The target is an HTH marR-type domain-containing protein from Actinomycetota.

Target sequence: MTETRWLDAEEQRAWRSYLRAVRLLDEELRRGLEEHGLSHPEYEILVRLSESDERVMRMSELAASVVSSRSRLTHTVARLEREGLVVRRACTRDGRGVECVLTERGMATLEAAAHTHVEQVRTHLLDAMSREQFLALGEALSQVSQRLDPHGRLTV

Starting minibinder sequence: NDGASSALAWAMSTLWLAFYLQAKKLETKEAKREFRRRYRAGKRKGITTEEVKAIAEEVRREQAAKQ

Structure prediction before any mutation:
């Protein structure tokens, strides 16, 4: 059992500023996706499909590449299909599998959402501080990332 | 696991836009496929948008040499 190393007043203010900023930024970014009719899980699915060789992934592969459970994935894909952003089809090679295919409408929606996202990152984060402050923040956070994920398993 | 973790995932969107814009410039299906393959491999290594552009240029040159 170790003695608690409490934050001092200045450290506490910085910590609370970090917590508040992260929550507010996350909410703004989520709203930007919603302006394009997308939830965060839906956006992830479209991105994964767009990065695949033929804009096609088996449902099993897609499930492995996103955070969602298989049942939640199925519901999310069904909603995307109702919106015309993807289609599901039988896998011709397997005969038992189901493939998810990104439509042209889905790619266009993804592109528009990505432009909004970049503008939001610029507007709500980068424009809120000086370039020097932002680069210093990146350096400090990279040190945290190195301590927590020294082998770089999380890619962004 | 959830409430505060989303902000870090959003960095993928800025990289993704660079990826998309470069992929559009490639003229053949074979070039686009090779670019996507290298992009996915590079993404696992933490590439920058400048590196995405370099990969696309490399693929473009290699495909032109086959023509």
């Amino acid at each position: 059992m170790t003695e608690t190393r409490w934050l001092d007043a200045e450290e506490q203010r910085a910590w609370r500023s970090y917590l508040r900023a992260v929550r507010l930024l996350d909410e703004e970014l989520r709203r930007g996706l919603e302006e394009h009719g997308l939830s965060h899980p839906e956006y992830e699915i479209l991105v994964r499909l767009s990065e695949s060789d033929e804009r096609v992934m088996r449902m099993s592969e897609l499930a492995a590449s996103v955070v969602s459970s298989r049942s939640r994935l199925t519901h999310t894909v069904a909603r995307l299909e109702r919106e015309g952003l993807v289609v599901r089809r039988a896998c011709t090679r397997d005969g038992r599998g189901v493939e998810c295919v990104l439509t042209e409408r889905g790619m266009a929606t993804l592109e528009a959402a990505a432009h909004t996202h970049v503008e939001q990152v610029r507007t709500h984060l980068l424009d809120a501080m000086s370039r020097e402050q932002f680069l210093a923040l990146g350096e400090a956070l990279s040190q945290v990332s190195q301590r927590l994920d020294p082998h770089g398993r999380l890619t962004v | 696991n959830d409430g505060a973790s989303s902000a870090l995932a959003w960095a993928m969107s800025t990289l993704w836009l660079a990826f998309y814009l470069q992929a559009k410039k490639l003229e053949t299906k074979e070039a686009k496929r090779e670019f996507r393959r290298r992009y996915r491999a590079g993404k696992r290594k933490g590439i920058t948008t400048e590196e995405v552009k370099a990969i696309a240029e490399e693929v473009r040159r290699e495909q032109a040499a086959k023509q």

All structures and outcomes described here are computational predictions, and none is a laboratory measurement.

## Variant 1: S6F, L17I, R40K

With S6F, L17I and R40K, predicted binding is about the same as for the starting design, which remains the template, the leading design on which each variant is built. In the binder's first helix, Phe6 trades a hydrogen bond to target Asp26 for packing against target Leu25, Asp26 and Leu29, while Ile17 keeps the partners of Leu17, target Ala114, His115 and Val118. In its second helix, Lys40 loses the arginine's salt bridge to target Asp53 and hydrogen bond to the target Glu51 backbone. Gains and losses may cancel.

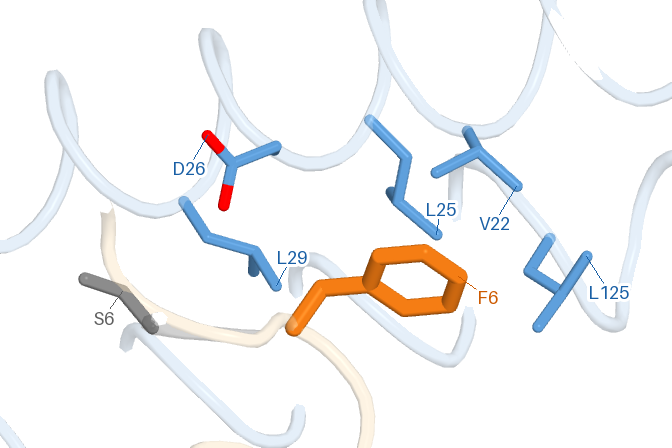
S6F near target Leu25, Asp26 and Leu29, with the old binder laid onto the new pose (old side chain gray, new one orange, target residues blue). Only one of the repeated predictions is pictured each time, with dashes for its possible hydrogen bonds; the discussion ignores those that don't recur across predictions.

## Variant 2: G3N

G3N leaves predicted binding essentially unchanged and is not kept. Gly3, in the binder's N-terminal loop, only grazes target Asp26, and Asn3 finds no lasting partner, so this position appears to contribute little.

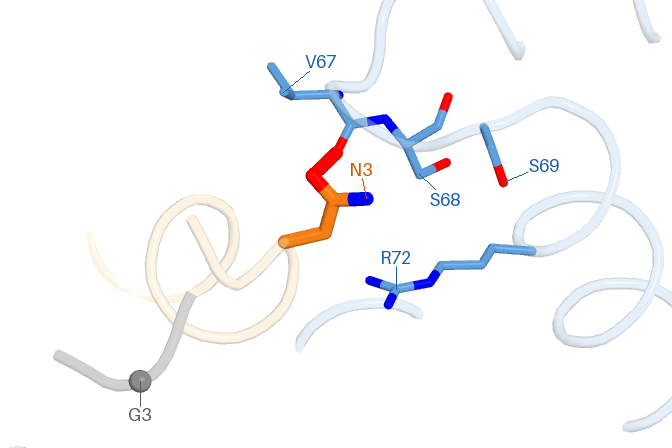
G3N with target Val67, Ser68, Ser69 and Arg72, the old binder laid onto the new pose.

## Variant 3: R44V

The R44V variant is predicted to bind far worse and is discarded. Arg44, in the binder's second helix, merely brushes target Gly152 and Thr155, yet with valine the complex cannot be modelled reliably. Such light contacts do not explain the loss. A short, β-branched side chain may suit this helix poorly.

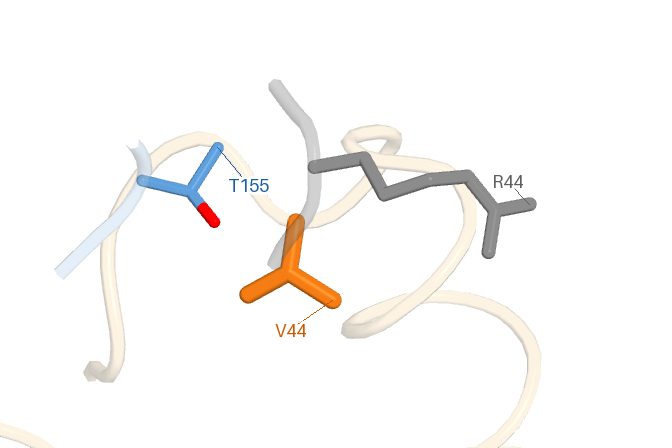
R44V beside target Thr155, with the variant laid onto the earlier design's pose.

## Variant 4: W16K

W16K is predicted to diminish binding sharply, so the template stands. Trp16, in the binder's first helix, lies against target Val47, Ser50, Glu51, Met107, Leu110, Glu111 and Ala114 and hydrogen-bonds to Ser50. With lysine, no dependable binding arrangement emerges. A slender, charged chain probably cannot replace the broad indole ring in this partly hydrophobic pocket, even with glutamates nearby.

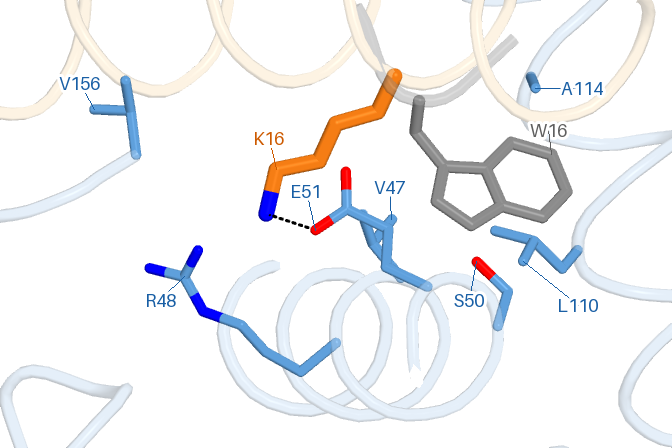
W16K among target Val47, Ser50, Glu51, Leu110 and Ala114.

## Variant 5: R36Y

R36Y is predicted to bind about as well as the template and is not adopted. From the binder's second helix, Arg36 rests against target Glu51 and Asp53 and hydrogen-bonds to the backbone of target Ser52 and Asp53. Tyr36 simply leans on Ser52, which suggests that these hydrogen bonds to the target loop are dispensable.

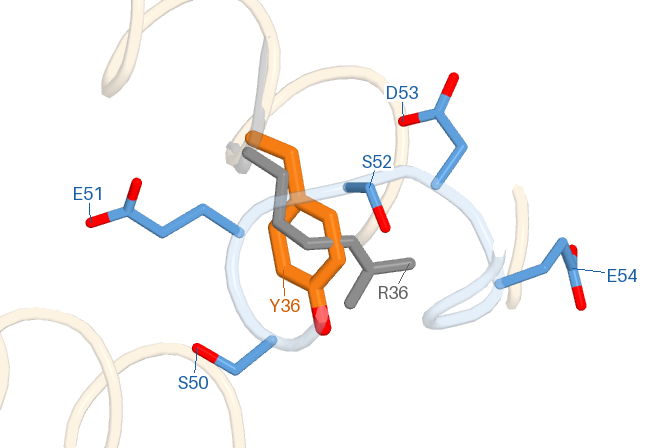
R36Y beside target residues Ser50 to Glu54.

## Variant 6: M12R

M12R is predicted to boost binding, and this variant becomes the template. Met12, in the binder's first helix, makes only glancing contact with target Val47 and Val156. Arg12 forms a salt bridge with target Glu44, which plausibly outweighs its closeness to the like charge of target Arg48.

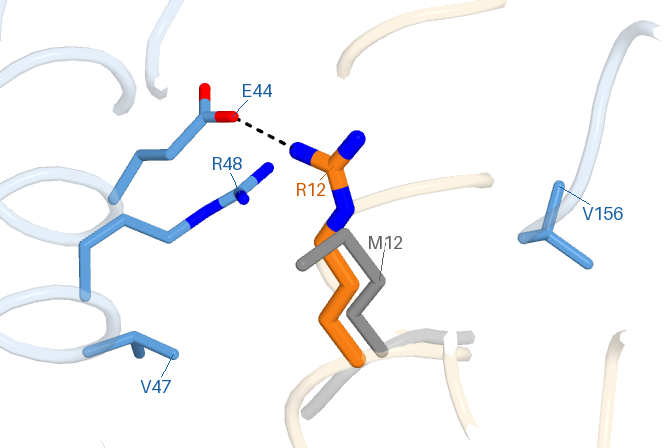
M12R near target Glu44, Val47, Arg48 and Val156.

## Variant 7: W10S

W10S makes no appreciable difference to predicted binding, and the tryptophan stays. In the first helix, binder Trp10 covers target Leu25, Leu29, His117 and Val121, whereas Ser10 reaches only Leu29. The contacts do not explain why losing so much surface is tolerated in this template.

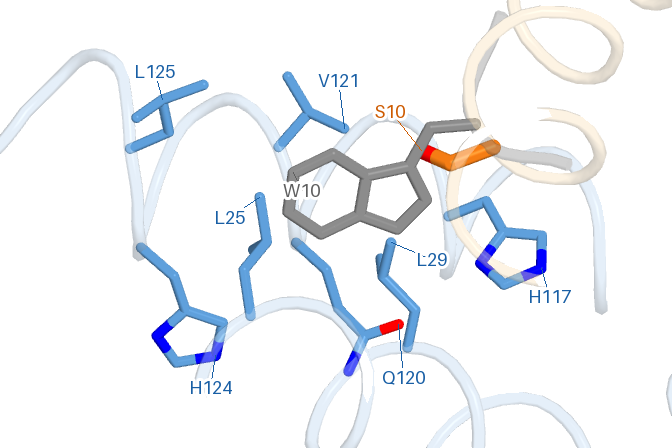
W10S near target Leu25, Leu29, His117 and Val121.

## Variant 8: D2N, L8M, W16V

Together, D2N, L8M and W16V are predicted to diminish binding greatly, and none is kept. The variant cannot be placed on the target with confidence. In the template, binder Asp2 has no lasting target partner, Leu8 touches target Val156, and Trp16 fills its pocket. Given the W16K result, the much smaller Val16 is the likeliest cause, although it is not tested alone.

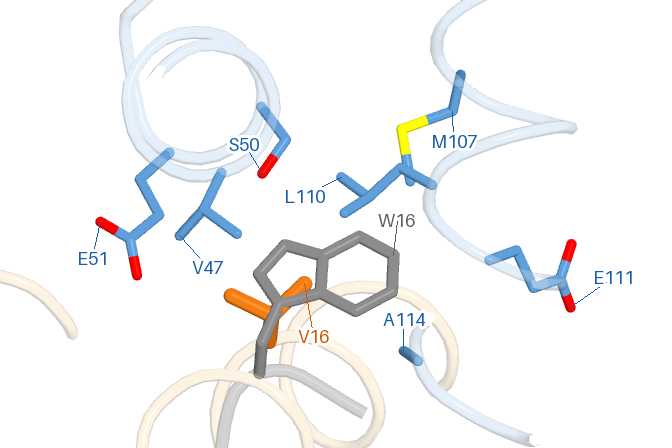
W16V among target Val47, Ser50, Met107, Leu110 and Ala114.

## Variant 9: L8E, A9G, S13D

The variant carrying L8E, A9G and S13D, all in the binder's first helix, is predicted to bind worse and is dropped. Binder Glu8 still meets target Val156, but sets a charge against a nonpolar side chain. Binder Gly9 loses the alanine's contact with target His40 and may loosen the helix. Binder Asp13 keeps the serine's hydrogen bond to target His117 but not the one to Tyr43, and may be costly to bury. Any of these could contribute.

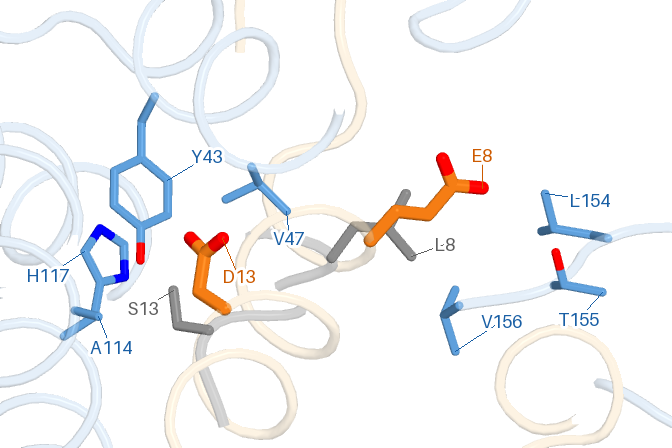
S13D and L8E with target Tyr43, His117, Thr155 and Val156.

## Variant 10: S13A

With S13A the design is predicted to bind far better, making it the new template. Binder Ala13 gives up the serine's hydrogen bonds to target Tyr43 and His117 and just sits against His117. Nearby, binder Ser6 now meets target Pro41, binder Ala7 meets target His40, and binder Trp10 hydrogen-bonds to the target Leu29 backbone, while binder Leu8 and Ala11 ease away from target Val156. A small, nonpolar, helix-favoring residue seems to let the first helix settle more favorably.

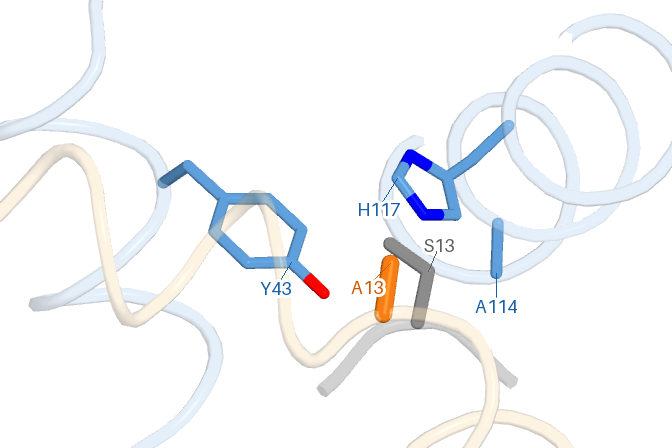
S13A beside target Tyr43, Ala114 and His117.

## Variant 11: Q63H

Q63H is predicted to diminish binding markedly and is not carried forward. Position 63 lies in the binder's third helix, and neither residue engages the target. Binder Ser6 and Ala7 lose their contacts in the target's His40–Pro41 patch, and binder Leu8 moves against target Leu154 and Val156. Why so remote a substitution has this effect is unclear.

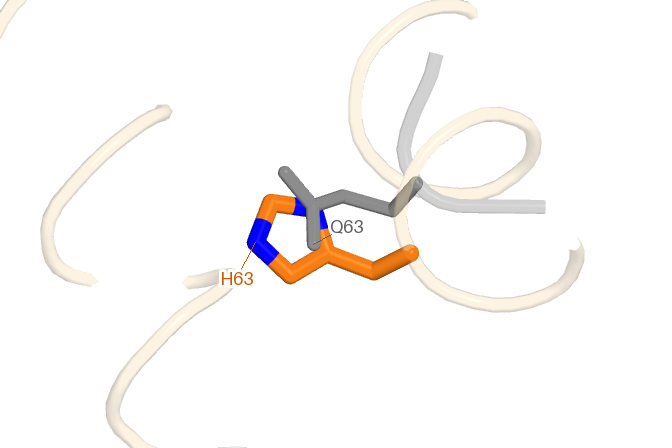
Q63H, with no target residue close enough to be drawn.

## Variant 12: Q22E

The Q22E variant is predicted to bind worse, so the template is retained. Neither glutamine nor glutamate at this first-helix position holds a target contact. Binder Ser6 leaves target Pro41 and hydrogen-bonds to target Arg30, while binder Ala7 and Ala9 part from target His40 and Tyr43, respectively. Any effect of the added charge appears indirect.

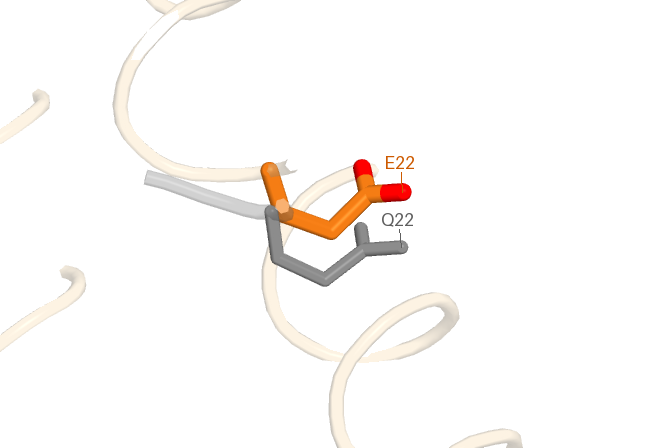
Q22E, with no target residue near enough to appear.

## Variant 13: Y39K

For Y39K, the prediction is far worse binding, and the substitution is rejected. Tyr39, in the binder's second helix, lies against target Glu51. Lysine could in principle pair with that glutamate, but the variant yields no trustworthy model of the complex. The ring may matter for its shape or for supporting the binder's fold.

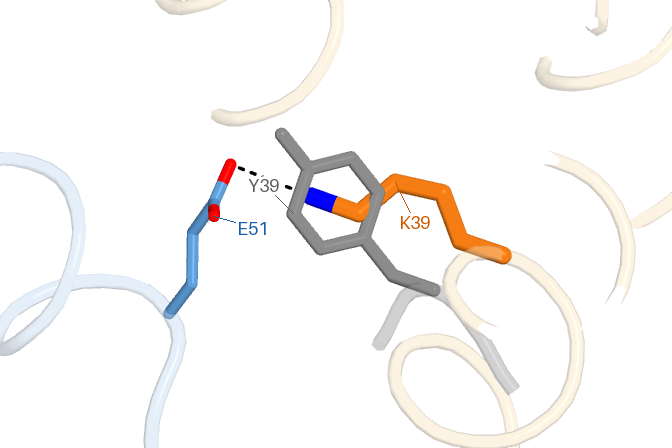
Y39K next to target Glu51.

## Variant 14: L8E

L8E, now on its own, is predicted to diminish binding strongly and is set aside. Binder Leu8 lightly touches target Leu154, Thr155 and Val156, whereas Glu8 keeps no stable contact. Binder Ser6, Ala7 and Ala9 also lose target Pro41, His40 and Glu44, respectively. An acid may be unwelcome beside the target's largely nonpolar tail, which would also fit variant 9.

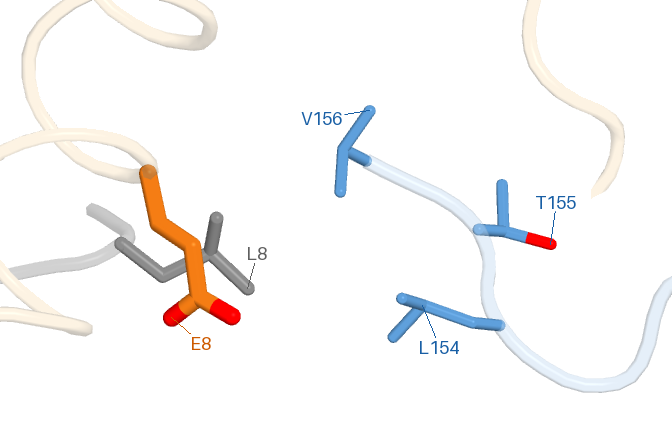
L8E near target Leu154, Thr155 and Val156.

## Variant 15: R12Y

R12Y is predicted to bind much worse, and the arginine is kept. In this template, binder Arg12 hydrogen-bonds to the target Thr155 backbone and touches target Val156. Tyr12 keeps only the Val156 contact, the binder shifts, and its Ser6 and Ala7 leave the target's His40–Pro41 patch. Since methionine also fares worse than arginine, a long, positively charged hydrogen-bond donor seems to be preferred.

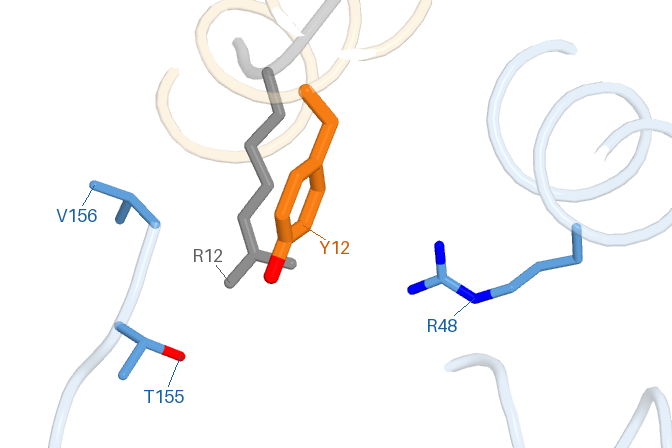
R12Y near target Arg48, Thr155 and Val156.

## Variant 16: A23L, K32E, R44K

The combination of A23L, K32E and R44K is predicted to boost binding and becomes the template. Binder positions 23 and 32, in the first and second helices, make no sustained target contact before or after, and Lys44 skims target Thr155 as the arginine does. Elsewhere, binder Lys24 gains a salt bridge to target Glu111 as binder Tyr20 loses its hydrogen bond there. Binder Phe19 and Arg36 gain contacts with target Ser50, though Arg36 loses its salt bridge to target Asp53. The benefit is probably indirect and cannot be assigned to one substitution.

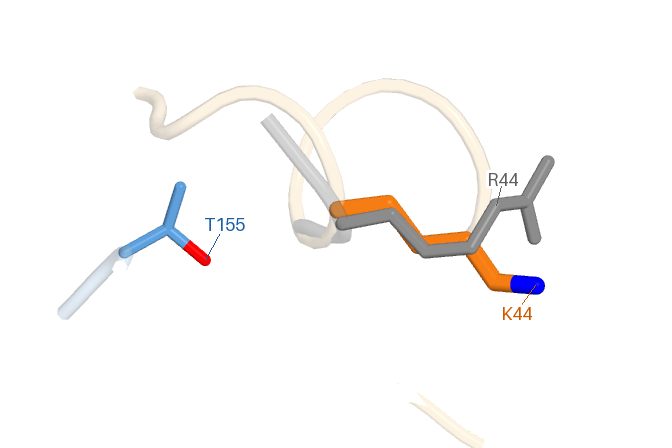
R44K beside target Thr155.

## Variant 17: N1D, W10F, W16F

N1D, W10F and W16F together are predicted to bind far worse, leaving the template in place. Binder residue 1 stays clear of the target in either form. Binder Phe10 keeps target Leu29 and His117 and adds Val121, but loses Leu33, His40, Tyr43, Ala113 and the hydrogen bond to the Leu29 backbone. Binder Phe16 keeps target Met107, Leu110 and Ala114 but loses Val47, Glu111 and Ser50. Phenylalanine is smaller than tryptophan and lacks its NH donor, which may matter at either site or both.

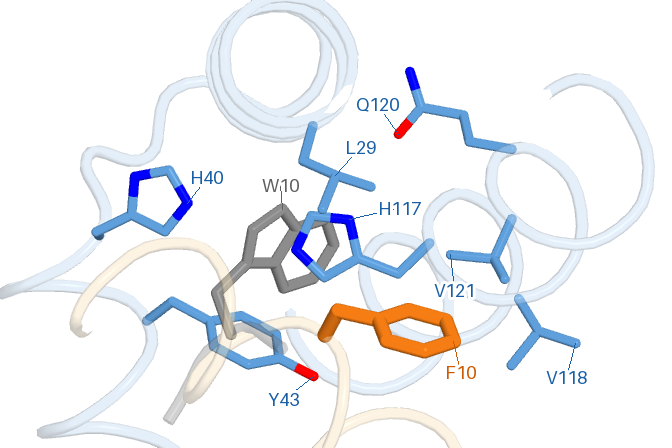
W10F near target Leu29, His40, Tyr43, His117 and Val121.

## Final design and target preferences

The best design overall is variant 16, which carries M12R, S13A, A23L, K32E and R44K. It is predicted to bind far better than the starting design, with a confidently modelled interface.

Final sequence: NDGASSALAWARATLWLAFYLQLKKLETKEAEREFRRRYRAGKKKGITTEEVKAIAEEVRREQAAKQ

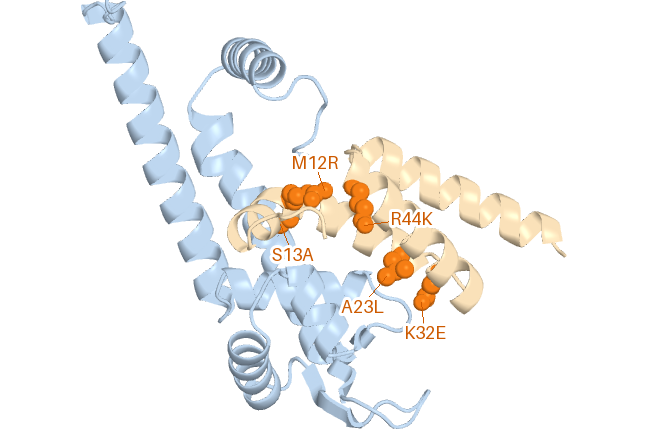
The whole final complex, with the target pale blue, the binder pale orange and the side chains that differ from the start as orange spheres.

The predictions favor a first helix anchored by binder Trp16, which fills the pocket around target Val47, Met107, Leu110 and Ala114 and hydrogen-bonds to Ser50. They also favor a small, nonpolar Ala13 against target His117, and Arg12 within reach of target Glu44 or the C-terminal tail. Binder Trp10 is broadly engaged between target Leu29 and His117 in the final model, although an earlier template tolerates serine there. Leucine suits binder position 8, and the better late designs hold binder Ser6 and Ala7 against the target's His40–Pro41 patch.

Along the target's acidic stretch from Glu51 to Glu54, the predictions favor keeping binder Tyr39. Binder Arg33, Arg40 and Lys43 supply complementary charge, though position 40 seems to accept lysine, and neighboring Arg36 is replaceable by tyrosine. Binder position 44 does best with a long, basic side chain.

The predictions disfavor smaller residues at binder position 16, glutamate at 8 or 22, tyrosine at 12, lysine at 39, valine at 44 and histidine at 63. Positions 22 and 63 show that a residue away from the target is not necessarily free to change.